Editing an antibody against an ANTAR domain-containing protein

The target was an ANTAR domain-containing protein from Blastococcus, whose residues appear without a prefix: MIRPPSGDPSSTPRTGVEDVPVLDGAPHVFLPAEVTRLRGELAAAIEHTTNLEAALATNRRIGMAIGILMATRKIAEDVAFEALRDASMQRNEKLRDVAEDVIHTGTLE

The starting antibody Fv, numbered sequentially along its heavy (H:) and light (L:) chains, was: VH: QVQLQQSGPELVRPGVSVKISCKGSGYTFEKFWMHWVKQSHAESLEWIGVINPRNGSANYNQKFKDKATMTVDISSSTAYLELARLTSEDSAIYYCARDDGLLDGFAYWGQGTLVTVSS VL: DIVMTQTPKFLLVSAGDKVTITCKASQSIRAYFTWYQQKPGQSPKLLIYYENIRHTGVPDRFTGSGYGTDFTFTISTVQAEDLAVYFCQQDYQQPDTFGGGTKVEIK

Backbone model:
């Protein structure tokens, strides 16, 4: 990891004179500009979450292929992984593509 | 620990060929693909190609097809890049890099071999 | 070939600043996308692979995001040691291609 965490980042860009009311549980009428800002922040958060989920799914797919081989061949995880790598090298195919074949066919030829 | 050790700098005249080596240690050499990358200046990286050490199969960037030849010697755990009929445009740092298959990038790189073609 | 357009080419920033670098692919490359750091005199160092996964040992101030064609790399609070050229790379389709690099300097 980075050098030991220094203390908290210096104060946030928010100035001390801009207090935002806390409207916990209370009705609030949002200004049009505030609605636009909040929609933008929501869209950005949704896009970020979607991108993160896609990235994590690829690692899961290789793990799924390993799990299939572990169960069908009754072998340990490291042996299943090496079987995928062997097939990748034998076929001149990327590991991710071999894993997809295992997921779709249930076997490693 | 995985290490990729490349041969030393080359100072050559135009028209000759040079052969750069990349010795892999700390891992089973034939289980991982080896890539070659050219860096002409600080902001220019170009992929030359990849070789499968298990069987010698290689895929080249079309730009380098008539310039570069990749080979391997499994017995010495060494990959080679040969550059033919050098010109000043071939002056660059050349890197080997290992493809792990699990990572979608190159986690291990050689230290680079400087090739200088002087006229 | 898939063209990776990296911007900006150069950033001069102060320690503590946020750095943002973008790469745009000429066609969808899904998440097969990597960021490297290259400090002066060194080989490239893998920072982030599969668009947003930090390689082992990479500080969490380095983040990546994006999918498809538009990718963003961020250093949340830049430090003096982050002076480097940063590169993006796609390995979705051969030939692998790199962005043109972004030189980050600290004033």
């Amino acid at each position: 990891m980075i050098r030991p965490p220094s203390g908290d980042p210096s104060s946030t860009p928010r100035t001390g004179v801009e207090d935002v009311p806390v409207l916990d549980g209370a009705p609030h009428v949002f200004l049009p500009a505030e609605v636009t800002r909040l929609r933008g922040e929501l869209a950005a958060a949704i896009e970020h979450t979607t991108n993160l989920e896609a990235a994590l799914a690829t690692n899961r797919r290789i793990g799924m292929a390993i799990g299939i081989l572990m169960a069908t061949r009754k072998i340990a995880e490291d042996v299943a992984f090496e079987a995928l790598r062997d097939a990748s090298m034998q076929r001149n195919e990327k590991l991710r593509d071999v894993a997809e074949d295992v997921i779709h066919t249930g076997t490693l030829e | 620990q995985v290490q990729l050790q490349q041969s030393g700098p080359e100072l050559v005249r135009p028209g000759v060929s040079v052969k750069i080596s990349c010795k892999g240690s700390g891992y089973t050499f034939e289980k991982f693909w080896m890539h070659w990358v050219k860096q002409s200046h600080a902001e220019s990286l170009e992929w030359i190609g990849v070789i499968n050490p298990r069987n010698g199969s290689a895929n080249y960037n079309q730009k380098f097809k008539d310039k570069a030849t990749m080979t391997v010697d499994i017995s010495s755990s060494t990959a080679y890049l040969e550059l033919a009929r050098l010109t000043s445009e071939d002056s660059a740092i050349y890197y080997c890099a290992r493809d792990d298959g699990l990572l979608d990038g190159f986690a291990y790189w050689g230290q680079g071999t400087l090739v200088t073609v002087s006229s | 070939d898939i063209v990776m357009t990296q911007t900006p080419k150069f950033l001069l920033v102060s320690a503590g600043d946020k750095v943002t670098i973008t790469c745009k692919a000429s066609q969808s490359i899904r998440a097969y996308f990597t960021w490297y750091q290259q400090k002066p005199g060194q080989s490239p160092k893998l920072l982030i692979y599969y668009e947003n996964i930090r390689h082992t040992g990479v500080p969490d101030r380095f983040t990546g995001s994006g999918y498809g064609t538009d990718f963003t790399f961020t250093i949340s609070t830049v430090q003096a040691e982050d002076l480097a050229v940063y590169f993006c790379q796609q390995d979705y389709q051969q030939p692998d291609t790199f962005g043109g690099g972004t030189k980050v300097e600290i004033k």

All structures and binding effects here were predicted by computer, and none was measured in an experiment.

The first candidate carried H:N55P and L:Y50H, and its predicted affinity was lower than that of the starting design, which remained the template. In CDR-H2, H:N55 had grazed M89 and N92, whereas proline made no lasting contact. L:H50 lay against T58 as the tyrosine had. Elsewhere, H:R54 lost its salt bridge and hydrogen bond to D86, and H:K31 left R85. Proline restricts the backbone and may have displaced its neighbor H:R54.

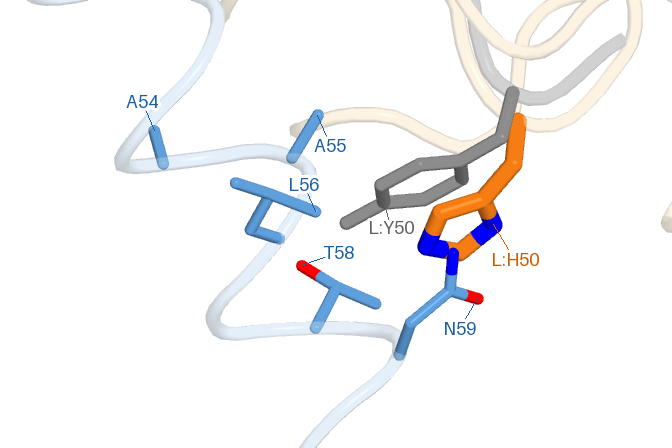
L:Y50H is shown near A55, T58 and N59, with the old side chain gray, the new one orange and target residues blue. Dashes in these pictures mark polar contacts in a single prediction; the text follows the consensus of the predictions, so the two can differ.

With H:N55F and L:Y32E, predicted affinity was again lower. The edits put a bulky ring beside M89 and N92 and removed the CDR-L1 tyrosine that had rested against R96. The complex could not be modelled reliably, so the cause remained uncertain.

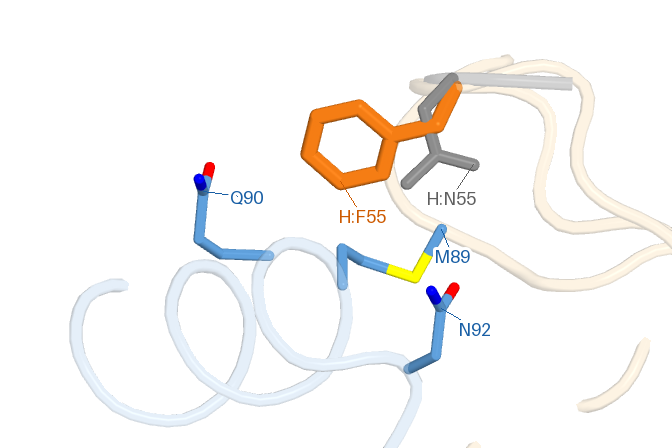
H:N55F is shown near M89, Q90 and N92, overlaid on the earlier design's pose.

Pairing L:Y32E with L:N52L also lowered predicted affinity. The glutamate lay against R96 and formed a salt bridge with it, and the new CDR-L2 leucine reached the target's L52. However, the binder shifted, and heavy-chain contacts with R85, D86 and K94 were lost, although H:D104 gained a salt bridge to K94. The local gains apparently did not repay the rearrangement.

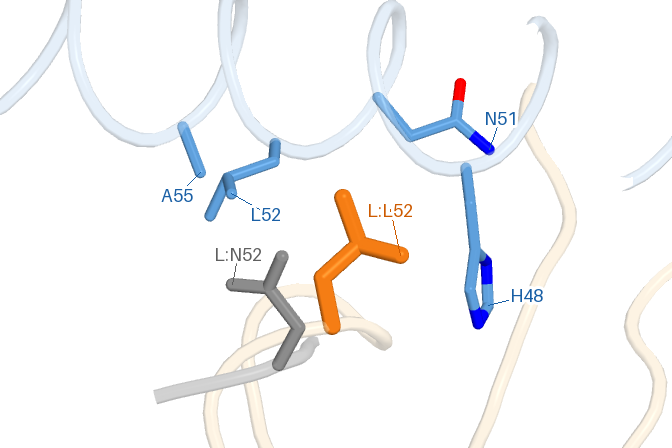
L:N52L is shown beside the target's H48, N51, L52 and A55.

The candidate with H:L102V and L:Q94D had higher predicted affinity and became the template. In CDR-H3, the leucine had leaned on L95, while the shorter valine met F81, a suitable partner for a nonpolar side chain. L:D94 brought a negative charge to the fringe of K94, where glutamine had made no regular contact. Either edit could have helped, despite the loss of the L:D91 salt bridge to K94 and the H:K31 contact with R85.

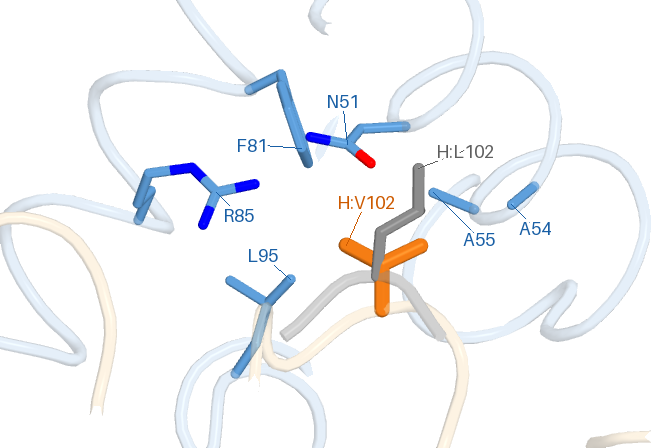
H:L102V is shown near F81, R85 and L95, with the old binder overlaid on the new pose.

H:F32V with H:W33D gave much lower predicted affinity, and the template was kept. These CDR-H1 rings had covered R85 and the stretch around M89 and N92. No dependable structure emerged, but two small side chains would probably have left that surface poorly covered, and aspartate is ill suited to lying against methionine.

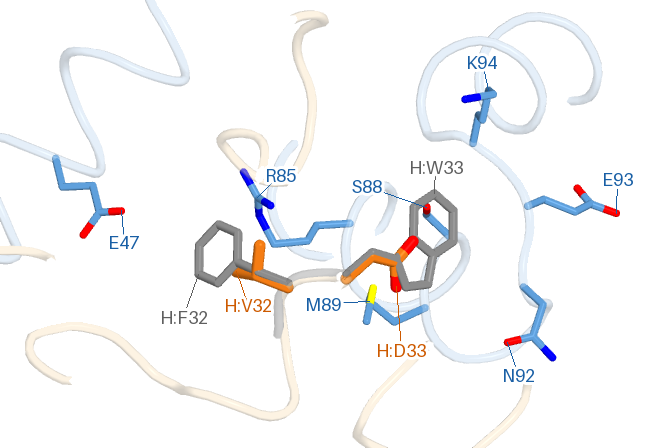
H:W33D and H:F32V are shown near R85, M89, N92 and E93, overlaid on the earlier design's pose.

Predicted affinity was lower for H:N52T with L:Y32F. H:N52 had hydrogen-bonded to both N92 and the backbone of M89. Threonine kept the N92 bond but merely rested against M89, and H:R54 lost its hold on M89 and the D86 backbone. L:F32 still contacted R96. The shorter threonine may have been unable to span both of the asparagine's partners.

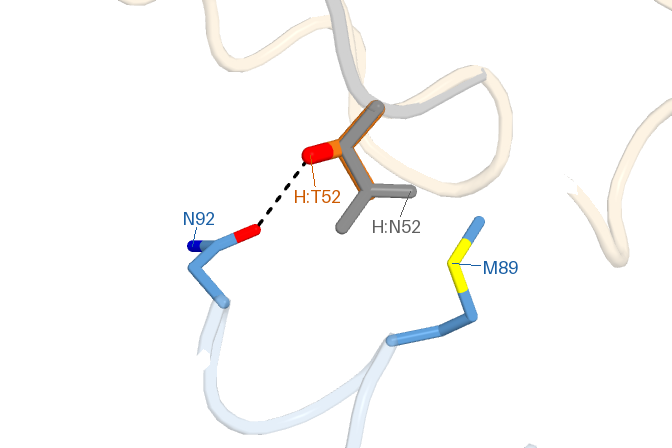
H:N52T is shown beside M89 and N92, with the old binder overlaid on the new pose.

A candidate combining H:N52E and H:P53I came out much lower in predicted affinity. Its binding arrangement could not be established. Glutamate lacks the hydrogen-bond donor of asparagine, and replacing the proline, which had only skimmed M89, may also have altered the shape of CDR-H2.

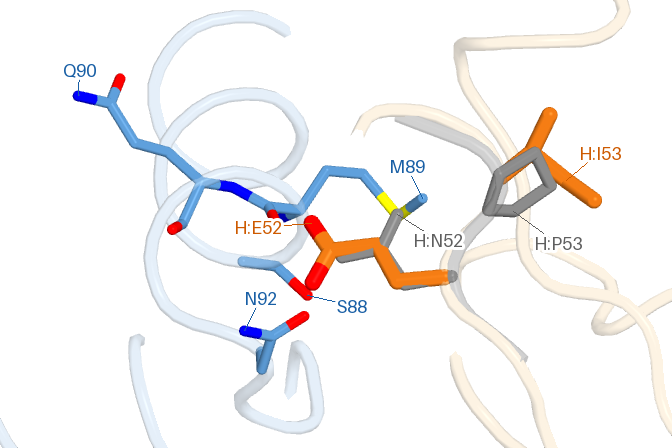
H:N52E and H:P53I are shown near M89, Q90 and N92, overlaid on the earlier design's pose.

H:N52L with L:Y49H likewise produced much lower predicted affinity, again without a trustworthy structure. Leucine is close to asparagine in size, but its side chain cannot form hydrogen bonds, and the framework residue L:Y49 had shown no consistent target contact. Together, the replacements of H:N52 suggested that its small, neutral amide mattered, although none was tested alone.

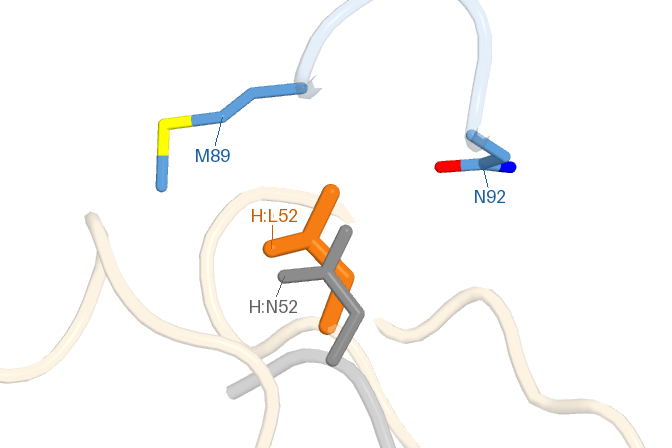
H:N52L is shown beside M89 and N92.

The combination of H:F32Y, H:D100S, H:D104E and L:Y32S lowered predicted affinity. H:Y32 still lay against R85, H:E104 retained the salt bridge to R96, and L:S32 replaced ring contact with a hydrogen bond to R96. The binder shifted, however, and the backbone hydrogen bond from position H:100 to R85 disappeared, although H:K31 gained one. L:D91 also lost its salt bridge to R96, and L:Y50 left T58. No single edit could be blamed.

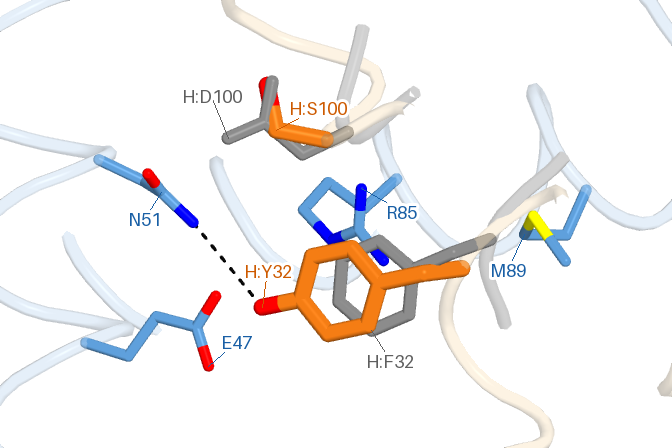
H:F32Y and H:D100S are shown near E47, N51, R85 and M89.

Predicted affinity was higher with H:R54F and L:Y92F, and this candidate became the template. The arginine had formed a salt bridge and a hydrogen bond with D86, whereas phenylalanine lay across M89 and Q90. H:K31 now paired with D86 and returned to R85. In CDR-L3, L:F92 preserved the backbone hydrogen bond to R96. An aromatic ring plausibly suited the methionine while the lysine took over the charge pairing, though H:D100 now sat near the similarly charged E47 and neither edit was isolated.

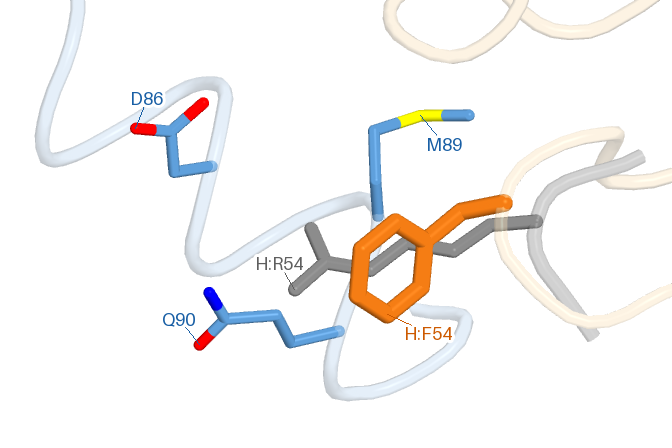
H:R54F is shown beside D86, M89 and Q90.

For H:S57I with L:Y32D, predicted affinity was lower, so the template stayed. Isoleucine made fuller contact with N92 than serine had, and aspartate exchanged ring contact for a salt bridge with R96. The binder moved, bringing the positive L:R30 near R96 and breaking the hydrogen bonds from H:N55 to N92 and from the H:D100 backbone to R85. As with glutamate, an acid at L:32 found R96 without an overall benefit.

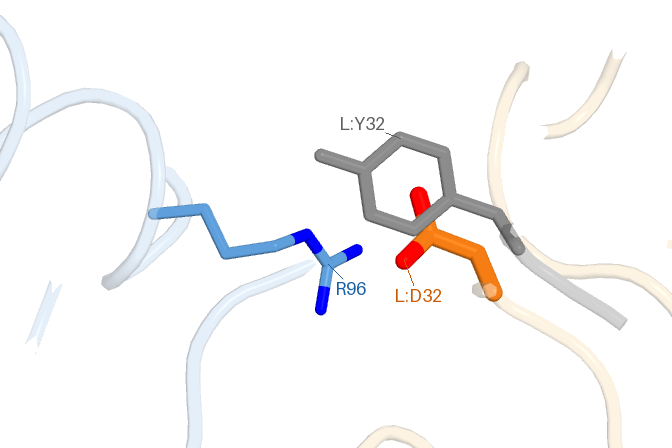
L:Y32D is shown beside R96.

H:D100Q and L:Y50N together gave lower predicted affinity. Glutamine removed the repulsion with E47, but the backbone at H:100 now bonded to N51 instead of R85. H:K31 lost its contacts with R85 and D86, and L:Y49 left T58, while position L:50 stayed marginal. Holding the R85 region may have mattered more than relieving the charge conflict.

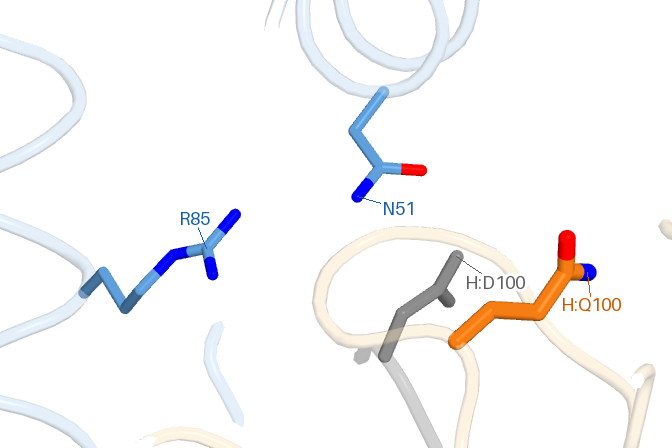
H:D100Q is shown near N51 and R85.

The candidate bearing L:Y50L and L:F92Q was also lower in predicted affinity. Leucine, like tyrosine, only brushed T58, but L:Q92 lost the backbone hydrogen bond to R96. Tyrosine and phenylalanine had both supported that bond, so a ring may have helped position the loop. A restored salt bridge between L:D91 and K94 did not make up the difference.

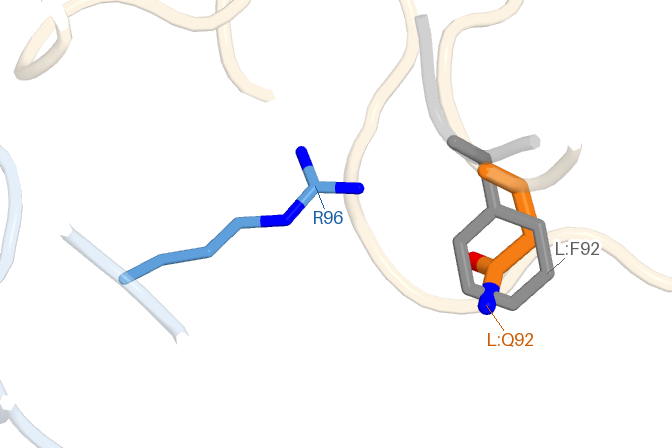
L:F92Q is shown beside R96.

With H:E30T, H:W33F, H:A58T and H:L103I, predicted affinity was higher, and all four edits passed into the template. H:F33 kept the tryptophan's contacts with M89 and N92 and also reached E93. H:S57 replaced H:N55 as a hydrogen-bond partner of N92, while L:Y49 and L:I53 left the target's T58. The other three edited residues had little or no target contact. The smaller ring may have fitted better, but indirect effects from those three could not be excluded.

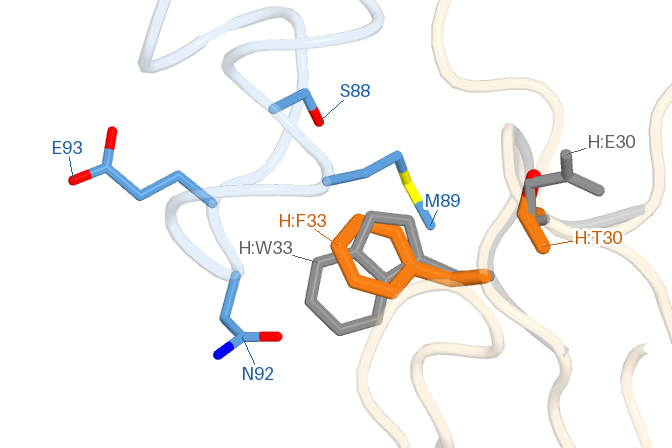
H:W33F and H:E30T are shown near M89, N92 and E93, with the old binder overlaid on the new pose.

H:G101T with L:Y32F made predicted affinity much lower, leaving the template in place. Glycine had lightly met I62 and L95, whereas threonine pressed against R85 and L95. Both H:K31 and H:D100 lost their backbone hydrogen bonds to R85, while L:F32 stayed on R96. The branched side chain may have crowded R85 or constrained CDR-H3, outweighing polar contacts gained at N92 and K94.

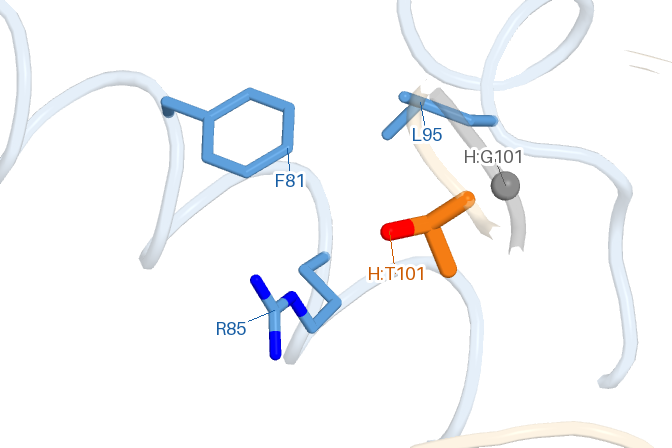
H:G101T is shown near F81, R85 and L95, with the old binder overlaid on the new pose.

When L:Y32F was instead paired with H:I103T, predicted affinity was lower, and the template again stood. Neither residue at H:103 held a target contact, and L:F32 touched T58 as well as R96. The backbone bond to R85 moved from H:D100 to H:G101, and contacts with N59 and K94 appeared. These changes did not clearly explain the decline, but its smaller size pointed to H:G101T as the main cause of the previous large drop.

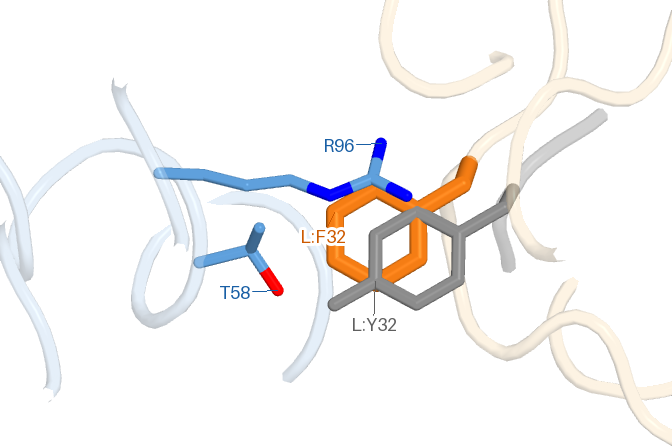
L:Y32F is shown near the target's T58 and R96.

Lower predicted affinity followed H:F32N with L:A31D. Asparagine scarcely reached R85, which the ring had covered. L:D31 formed a salt bridge with R96 where alanine had made no contact, but the binder shifted and L:R30 approached that arginine. L:D91 lost its bonds to R96, and H:D100 lost its bond to R85. The new salt bridge seemed to have come at the expense of established interactions.

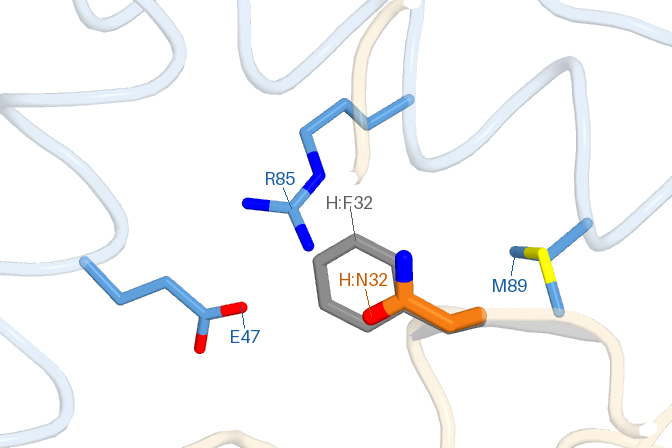
H:F32N is shown near E47, R85 and M89, with the old binder overlaid on the new pose.

The best design was therefore the template carrying H:E30T, H:W33F, H:R54F, H:A58T, H:L102V, H:L103I, L:Y92F and L:Q94D. Its predicted affinity was much higher than that of the starting design, and its interface was modelled with moderate confidence. Its sequence was: VH: QVQLQQSGPELVRPGVSVKISCKGSGYTFTKFFMHWVKQSHAESLEWIGVINPFNGSTNYNQKFKDKATMTVDISSSTAYLELARLTSEDSAIYYCARDDGVIDGFAYWGQGTLVTVSS VL: DIVMTQTPKFLLVSAGDKVTITCKASQSIRAYFTWYQQKPGQSPKLLIYYENIRHTGVPDRFTGSGYGTDFTFTISTVQAEDLAVYFCQQDFQDPDTFGGGTKVEIK

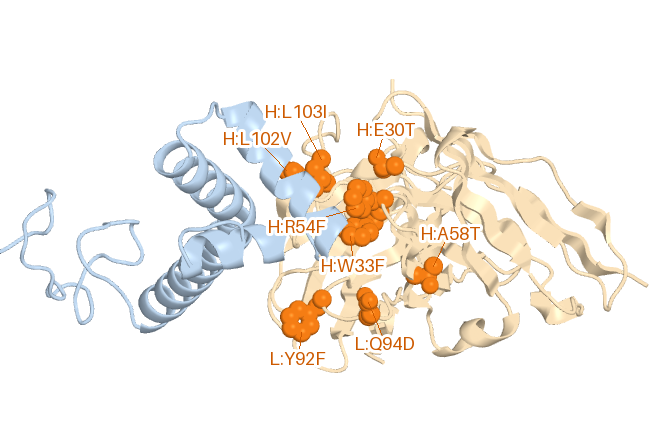
The whole final complex is shown with the target pale blue, the binder pale orange and side chains that differ from the start as orange spheres.

Since edits always came in groups, the preferences at single positions remained inferences. Along the target's helical stretch from F81 to Q90, the predictions favored aromatic rings at H:32 against R85 and at H:33 and H:54 around M89, a small nonpolar H:V102 against F81, and a positive H:K31 for E82 and D86. They favored keeping H:G101 small and H:D100 backbone-bonded to R85. At the N92 loop, they favored small, neutral hydrogen-bonding residues, especially H:N52, supported by H:S57. At R96, they favored the acids H:D104 and L:D91, tyrosine at L:32, and an aromatic residue at L:92.

The predictions argued against replacing H:N52, enlarging H:G101 or stripping the rings from CDR-H1. They also disfavored adding acids to CDR-L1 to reach R96, since each such salt bridge came with a shifted binder and lower predicted affinity.